User: The target is the ribosomal silencing factor RsfS from an unclassified Geomicrobium.

Target sequence: MNDQPLVKLAVQAADSKNAQNIKVLHMNGISVVADYFMITHGSSVKQVHAIASEVKEQAEKNGYETKRMEGYREGRWVLIDLGDVVAHVFHEDDRLYYNLEKLWGEADQIEVGRMLA

Starting nanobody, numbered sequentially along the chain: QVQLQESGGGLVQAGGSLRLSCAASGRTVSDYFVGWFRQAPGKEREFVAAIIGNRDNTNYADSVKGRFTISRDNAKNTVYLQMNSLKPEDTAVYYCAASDYGFPPPGMDYWGQGTQVTVSS

In silico complex, binder last:
């Protein structure tokens, strides 16, 4: 009922590039810029690029504007602002990925398995 | 947009305490990720502490855990860094920064000008 097409699209795009540990956080009361954060990682800079590019491309193909994209060149932490959803794609070696989840640890986590076929 | 102003830096003896303030104008700090960073001469800027959301979720660098406390006063639109048990290696310029998106962002959106903290032995 409260399925968000953009969330599902972002999760499926990331999964199609073998993104690991995909989490979706409902940001009510925590962020003013987005309703949801998607957080995931890849094992290499190349994989981070592939994940981030696919998320951006699939969102744009489905009519969602990319408001902001940062960090893509470095491939360590890529931020993709799609409006209601902000995707965070990390390189797995960054300890900051774990620290980021700790900061948002009280956010409601959305069951990702329902979004994958 | 938000503007950030740090204060409270200075010279202090090892073992002493300081409280840094980060006053915000334009928008409320409760809507942002707010963090403290520091940069010693010749070193890269490093994360110190952060507070996010109206639930006061916090995180600290390992080097300051147990000694530093980040907090927020929404009535004054100000974030604080209480620094206790200061060591000479804490000497640095301390910056307040804020972001809409998370920590550490590829680019924190707003930065203060910095305040010098010098800890003498």
């Amino acid at each position: 009922m409260n399925d968000q097409p953009l969330v599902k699209l972002a999760v499926q795009a990331a999964d199609s590039k073998n993104a690991q540990n995909i989490k979706v956080l409902h940001m009510n009361g925590i962020s003013v810029v987005a309703d949801y954060f998607m957080i995931t990682h890849g094992s290499s800079v190349k994989q981070v690029h592939a994940i981030a590019s696919e998320v951006k491309e699939q969102a744009e193909k489905n009519g969602y504007e990319t408001k902001r994209m940062e960090g893509y060149r470095e491939g360590r932490w890529v931020l993709i602002d799609l409006g209601d959803v902000v995707a965070h794609v990390f390189h797995e070696d960054d300890r900051l990925y774990y620290n980021l989840e700790k900061l948002w640890g009280e956010a409601d986590q959305i069951e990702v398995g329902r979004m994958l076929a | 947009q938000v503007q950030l102003q740090e204060s409270g830096g200075g010279l202090v003896q090892a073992g002493g305490s300081l409280r840094l303030s980060c006053a915000a104008s334009g928008r409320t700090v409760s809507d942002y990720f707010v963090g403290w960073f520091r940069q010693a001469p010749g070193k890269e800027r490093e994360f110190v502490a952060a507070i996010i959301g109206n639930r006061d979720n916090t995180n600290y660098a390992d080097s300051v855990k147990g000694r530093f406390t980040i907090s927020r006063d929404n009535a004054k639109n100000t974030v604080y860094l209480q620094m206790n048990s200061l060591k000479p290696e804490d000497t640095a310029v301390y910056y307040c920064a804020a972001s809409d998106y998370g920590f550490p962002p590829p680019g924190m959106d707003y930065w203060g000008q910095g305040t010098q903290v010098t800890v003498s032995s």

Model: All structures and binding effects here are computed predictions that experiments would have to confirm.

User: What happens with R27F in CDR1 and P104W in CDR3?

Model: The pair is disfavored by the calculation. The binder's Arg27 has no stable contact to lose, while its Pro104 rests against target Trp77. With both swaps, no reliable pose emerges. Tryptophan may be too bulky there, but the two effects can't be separated.

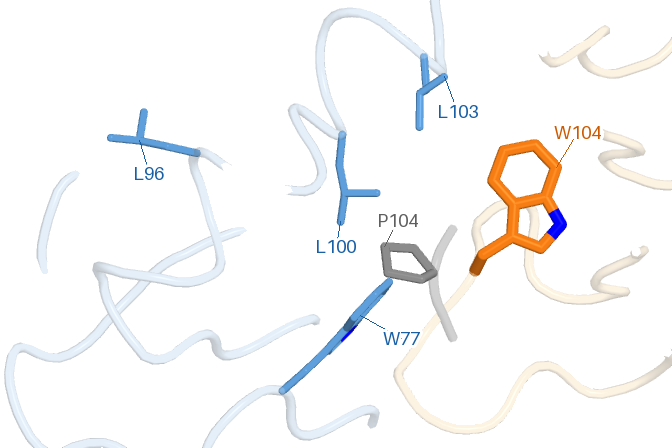
P104W near target Trp77, Leu100 and Leu103, with the old side chain gray, the new one orange and target residues blue. These views use one predicted model apiece and draw its polar contacts as dashes; a bond that most other predictions lack is treated as absent in the text.

User: And Y101V in CDR3?

Model: It is computed to be unfavorable. The binder's Tyr101 lies against target Val33, Arg68, Leu79, Asp81 and Val86, hydrogen-bonds to Asp81, and makes a backbone hydrogen bond to His88. The valine candidate has no dependable pose, plausibly because a short side chain without a hydroxyl can't span that patch.

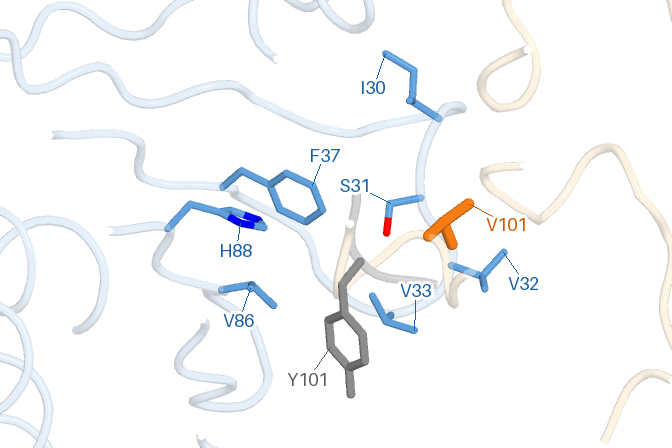
Y101V laid onto the earlier design's pose, with target Val33, Phe37, Val86 and His88.

User: What about N59D in CDR2?

Model: The calculation is essentially indifferent, so the starting sequence remains the working design. The binder's Asn59 touches target Leu103, whereas Asp59 meets target Lys102 and forms a salt bridge. The new charge pair may only offset the lost contact and the cost of shedding water.

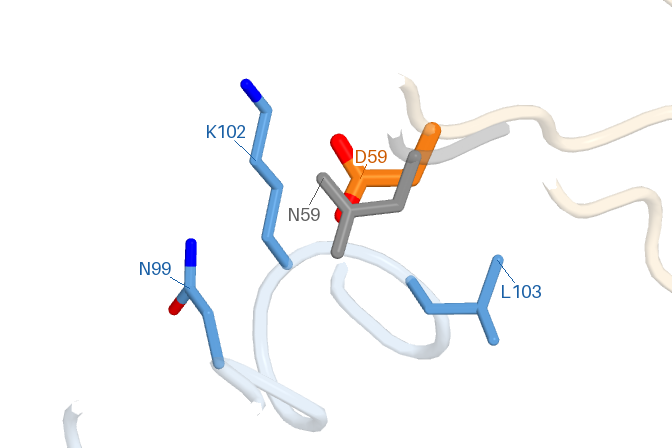
N59D with target Asn99, Lys102 and Leu103.

User: How do F103Y and P104S fare together in CDR3?

Model: They are strongly favored by the calculation, and this candidate becomes the working design. The binder's Phe103 contacts only target Leu103. Tyr103 nestles among target Trp77, Tyr98, Leu100 and Leu103 and hydrogen-bonds to the backbone of Tyr98, Asn99 and Leu100. Binder Ser104 keeps proline's contact with Trp77.

Elsewhere, binder Phe33 gains target Phe37, and framework Phe47 gains target Tyr97. Binder Ala50 and Pro106 lose contacts, and the salt bridge from binder Arg55 to target Glu106 goes. Tyrosine seems to suit a site with hydrophobic walls and available backbone groups, though serine may help by letting the loop adjust, so the credit belongs to the pair.

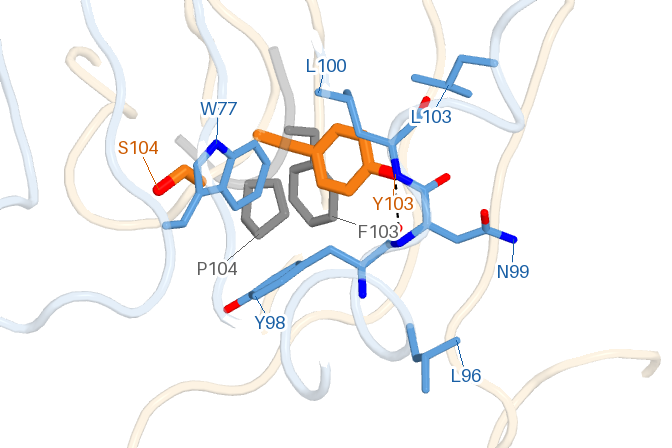
F103Y and P104S with target Trp77, Tyr98, Asn99, Leu100 and Leu103.

User: What does the same phenylalanine-to-tyrosine swap do in CDR1, as F33Y?

Model: That is computed to be highly unfavorable. The binder's Phe33 sits against target Phe37, Leu103 and Trp104, and with tyrosine the complex can't be modelled reliably. This hydrophobic cluster may accommodate a hydroxyl poorly.

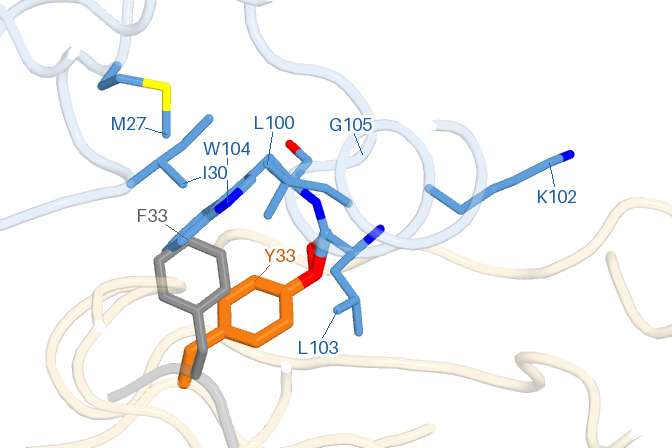
F33Y with target Ile30, Leu100, Leu103 and Trp104.

User: Suppose F33Y comes with G107A in CDR3.

Model: The calculation strongly disfavors the combination. Binder Gly107 only grazes target Arg68, and the candidate has no trustworthy pose in which to examine either swap. F33Y alone does similar harm, so this says little about alanine.

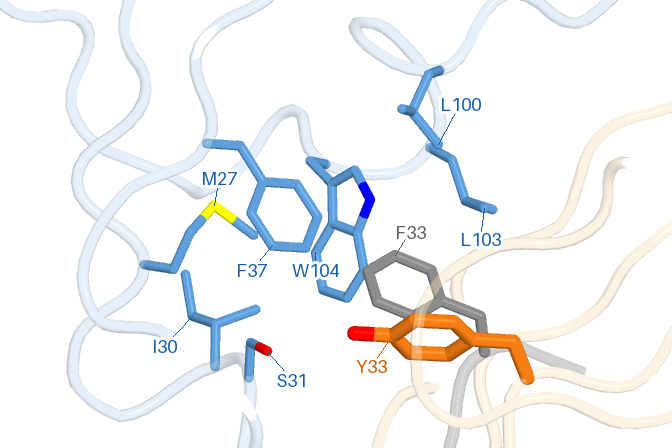
F33Y with target Ile30, Phe37, Leu103 and Trp104.

User: And F33Y with S104T?

Model: This pair is also heavily disfavored. With no credible pose, neither the aromatic contacts of binder Phe33 nor the contact of Ser104 with target Trp77 can be followed. Tyrosine could account for the result, leaving threonine's effect unknown.

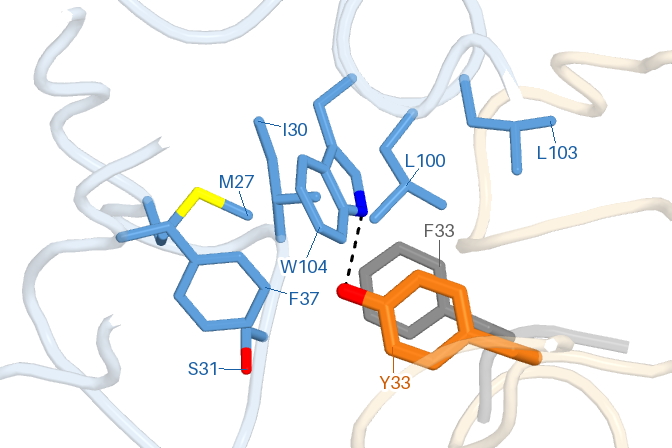
F33Y beside target Met27, Phe37, Leu103 and Trp104.

User: What comes of P106A in CDR3?

Model: It is computed to be favorable and joins the working design. Binder Pro106 and Ala106 both just brush target Arg68 and Glu70, so the contacts don't explain the gain. Removing proline's backbone constraint might let the loop settle more comfortably.

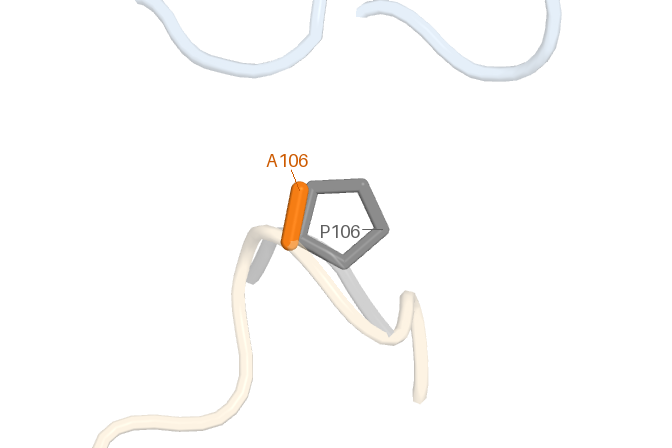
P106A, with no target residue close enough to be drawn.

User: With Ala106 in place, how does F33Y do?

Model: It is strongly disfavored by the calculation. This time there is a pose: binder Tyr33 touches and hydrogen-bonds to target Trp104, but gives up Phe37 and Leu103. Binder Asn59, Tyr101 and Tyr103 each lose a hydrogen bond involving backbone. Satisfying the hydroxyl appears to cost more than it returns.

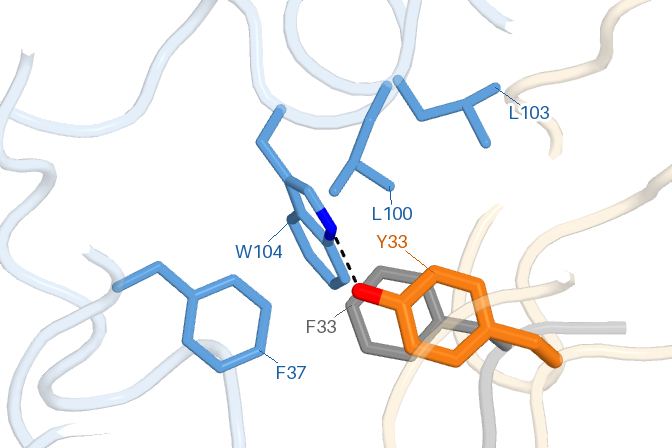
F33Y with target Phe37, Leu100, Leu103 and Trp104.

User: What about V34I in CDR1 together with G107A?

Model: The calculation favors them, and both enter the working design. Neither valine nor isoleucine at binder position 34 contacts the target steadily. Binder Ala107 lightly touches target Leu79 as well as the Arg68 that glycine grazes.

Binder Phe33 now reaches target Ile30, and binder Asn54 hydrogen-bonds to the backbone of target Gly29 and Ile30, although binder Tyr101 loses its backbone bond to target His88. The swaps may act indirectly by positioning the loops, and neither can be credited alone.

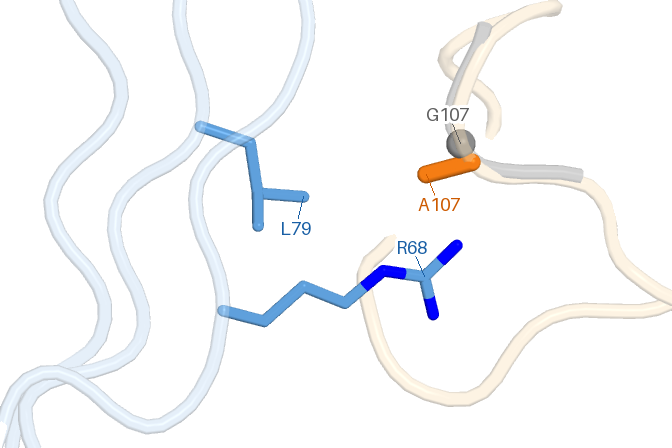
G107A with target Arg68 and Leu79.

User: How does S104T do by itself?

Model: It is computed to be very unfavorable. Binder Thr104 keeps target Trp77 and adds Tyr98, but the neighboring binder residues Tyr103 and Pro105 both lose Trp77. Binder Arg55 trades its hydrogen bond to the backbone of target Asn28 for a salt bridge with Asp108. The extra methyl probably displaces the loop, and the new contacts don't make up for it.

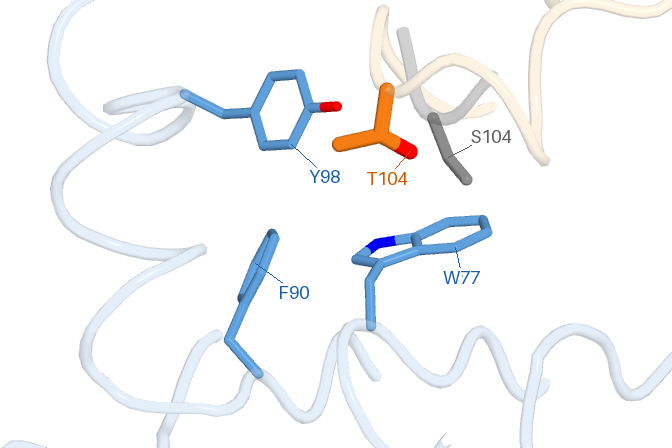
S104T with target Trp77, Phe90 and Tyr98.

User: And R55H in CDR2?

Model: The swap is disfavored. The binder's Arg55 lies along target Ile30 and hydrogen-bonds to the backbone of Asn28, while His55 hardly reaches Ile30 and lacks that bond. Binder Phe33 also loses Ile30, and binder Asn54 its bond to target Gly29, though binder Tyr101 regains target His88. Arginine's reach and guanidinium group seem to help hold this target loop.

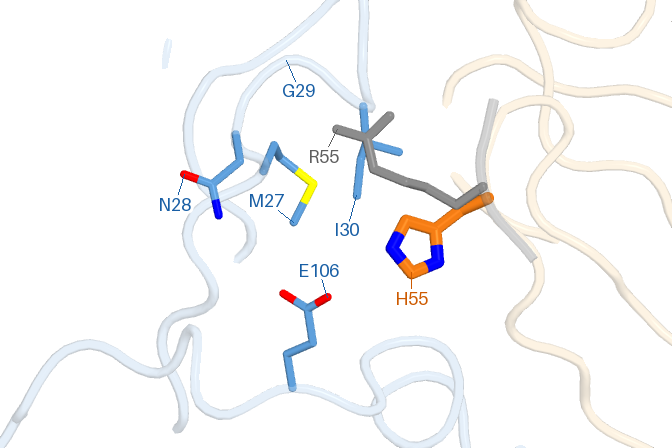
R55H with target Asn28, Gly29 and Ile30.

User: What if F33Y is paired with N57G in CDR2?

Model: The result is computed to be highly unfavorable. Binder Tyr33 retains target Phe37, Leu103 and Trp104 but loses Ile30. Binder Asn57 rests on target Leu103 and hydrogen-bonds to its backbone, whereas glycine makes only a faint contact. Binder Asn54, Arg55 and Asn59 each lose a bond to the target's backbone too. Given how F33Y fares alone, glycine's share is unclear.

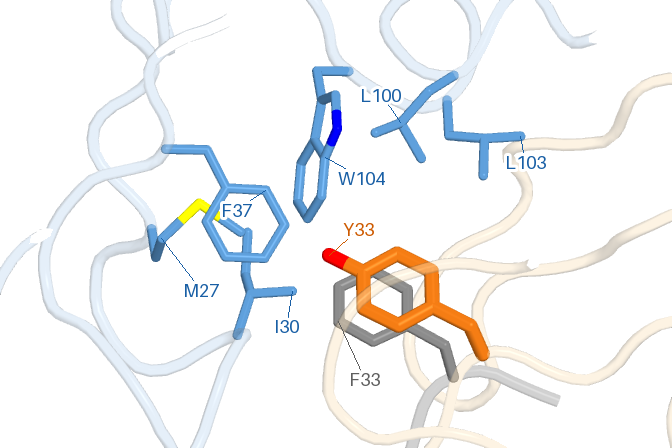
F33Y among target Ile30, Phe37, Leu103 and Trp104.

User: And N57G with Y101L?

Model: These are disfavored by the calculation. Binder Gly57 again lacks the bond to target Leu103. Binder Leu101 keeps target Arg68, Leu79 and Asp81 and gains a backbone bond to His88, but loses Val33, Val86 and the hydrogen bond to Asp81. Binder Ala107 picks up target Arg68's backbone-mediated hydrogen bond and a contact with Glu70, while binder Tyr103 loses its bond to target Asn99. Each swap removes a polar anchor, so either could be responsible.

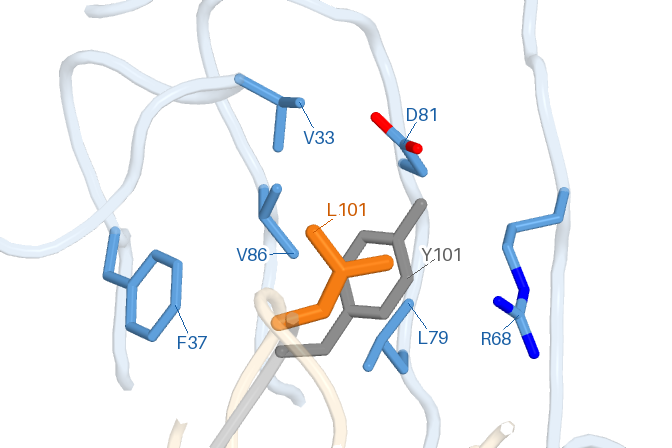
Y101L with target Val33, Arg68, Leu79, Asp81 and Val86.

User: What do I52E in CDR2 and Y103V do?

Model: The calculation strongly disfavors them. Binder Ile52 lies against target Ile30 and Leu103, and binder Tyr103 supplies ring contacts and bonds to the target's backbone. No reliable pose remains after the swaps. A charge on a hydrophobic patch and the loss of ring and hydroxyl are both plausible causes.

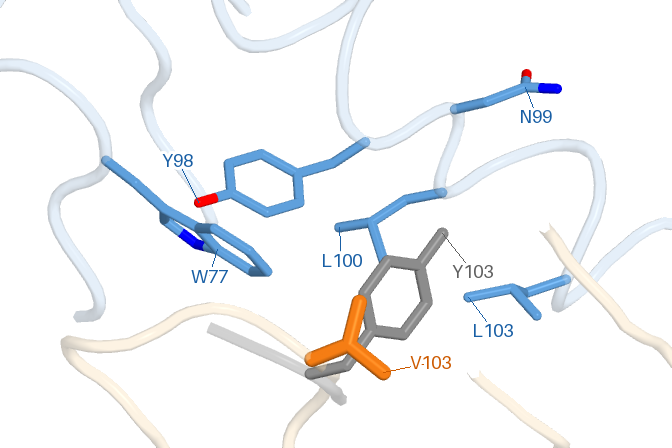
Y103V with target Trp77, Tyr98, Asn99, Leu100 and Leu103.

User: What about F33L?

Model: Leucine is computed to be very unfavorable. Of the target residues around binder Phe33, namely Ile30, Phe37, Leu103 and Trp104, it keeps only Leu103. Binder Ile52 shifts from target Ile30 to Trp104, and binder Asn54 loses its bonds to the target's backbone, while binder Arg55 pairs with target Glu106. Taken with tyrosine, this suggests the site needs a ring that is both broad and nonpolar.

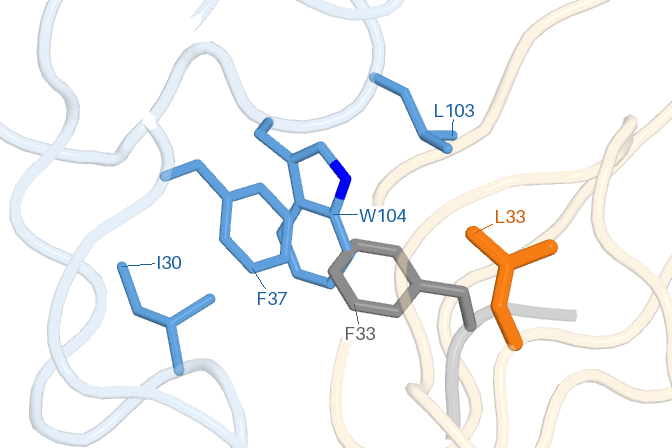
F33L with target Ile30, Phe37, Leu103 and Trp104.

User: How about V29F in CDR1 with S104F?

Model: This candidate is heavily disfavored. Binder position 29 has no lasting target contact with either residue. Binder Phe104 adds target Leu79 to Trp77, but binder Tyr103 loses its bond to the backbone of target Leu100, and binder Phe33 loses target Ile30. Crowding at 104 would fit the threonine result, though Phe29 could also disturb CDR1.

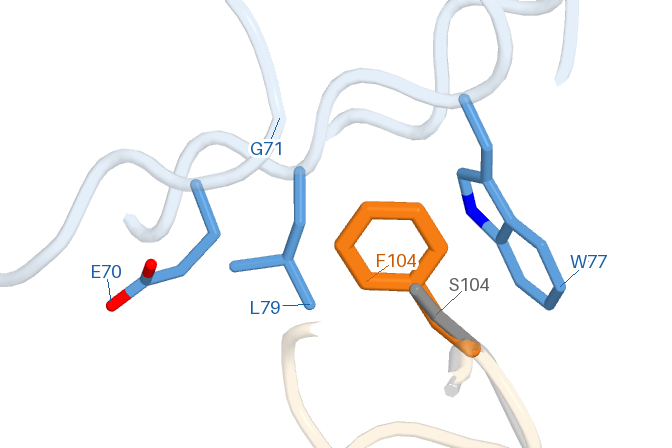
S104F with target Glu70, Gly71, Trp77 and Leu79.

User: And R55K with S104T?

Model: They are strongly disfavored by the calculation. Binder Lys55 keeps the positive charge and the contact with target Ile30, but not the bond to Asn28. Binder Thr104 still touches target Trp77. Binder Phe33 loses target Ile30 and binder Asn54 its bonds to the target's backbone, while binder Tyr101 regains target His88. S104T alone is very unfavorable, so lysine's contribution is uncertain.

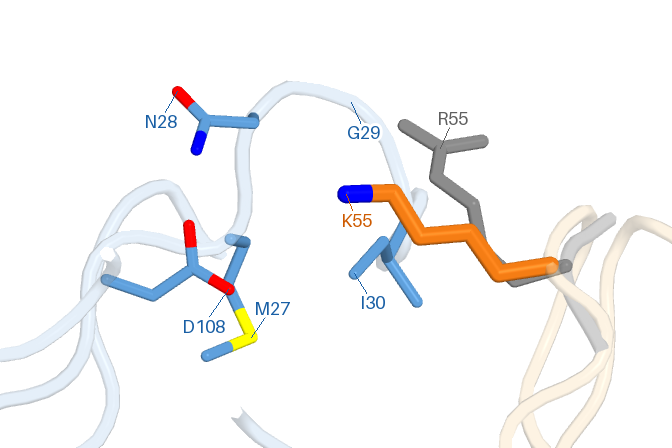
R55K with target Asn28, Gly29, Ile30 and Asp108.

User: Which design comes out best overall?

Model: The working design with V34I, F103Y, P104S, P106A and G107A. It is strongly favored over the start, and its interface is predicted with confidence.

Final sequence: QVQLQESGGGLVQAGGSLRLSCAASGRTVSDYFIGWFRQAPGKEREFVAAIIGNRDNTNYADSVKGRFTISRDNAKNTVYLQMNSLKPEDTAVYYCAASDYGYSPAAMDYWGQGTQVTVSS

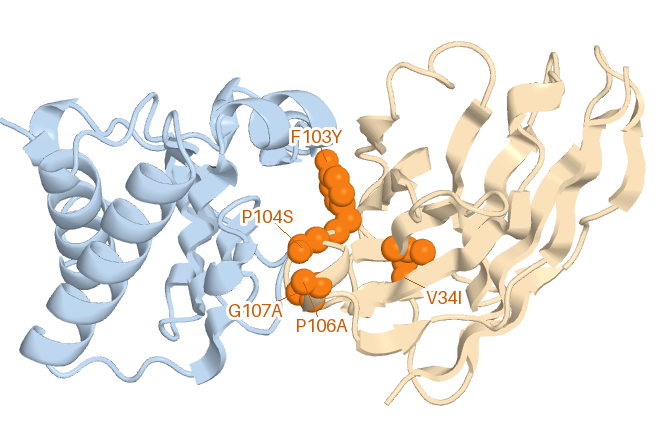
The whole final complex, with the target pale blue, the binder pale orange and side chains that differ from the start as orange spheres.

User: So what does this target want from a binder?

Model: The predictions favor three aromatic anchors on the binder. Phe33 fits the hydrophobic cluster of target Ile30, Phe37, Leu103 and Trp104. Tyr101 spans the strand surface and hydrogen-bonds to target Asp81. Tyr103 sits beside target Trp77 and bonds to the backbone from Tyr98 to Leu100.

In the binder's CDR2, they favor keeping hydrophobic Ile52, with Asn54, Arg55, Asn57 and Asn59 as partners for the target's backbone, although aspartate is tolerated at 59. Binder Phe47 against target Tyr97 and Tyr98, and the salt bridge from binder Asp109 to target Arg68, are also present but untested. The favored CDR3 has small residues at 104, 106 and 107, with Ser104 introduced alongside Tyr103, and Ala107 alongside Ile34.

The predictions argue against tyrosine or leucine at binder position 33, valine at 101, threonine at 104 and histidine at 55. On the weaker evidence of paired swaps, they also discourage large rings at 104, a charge at 52, glycine at 57 and valine at 103. An added contact or salt bridge does not ensure better predicted binding, especially when the anchors or backbone hydrogen bonds are disturbed.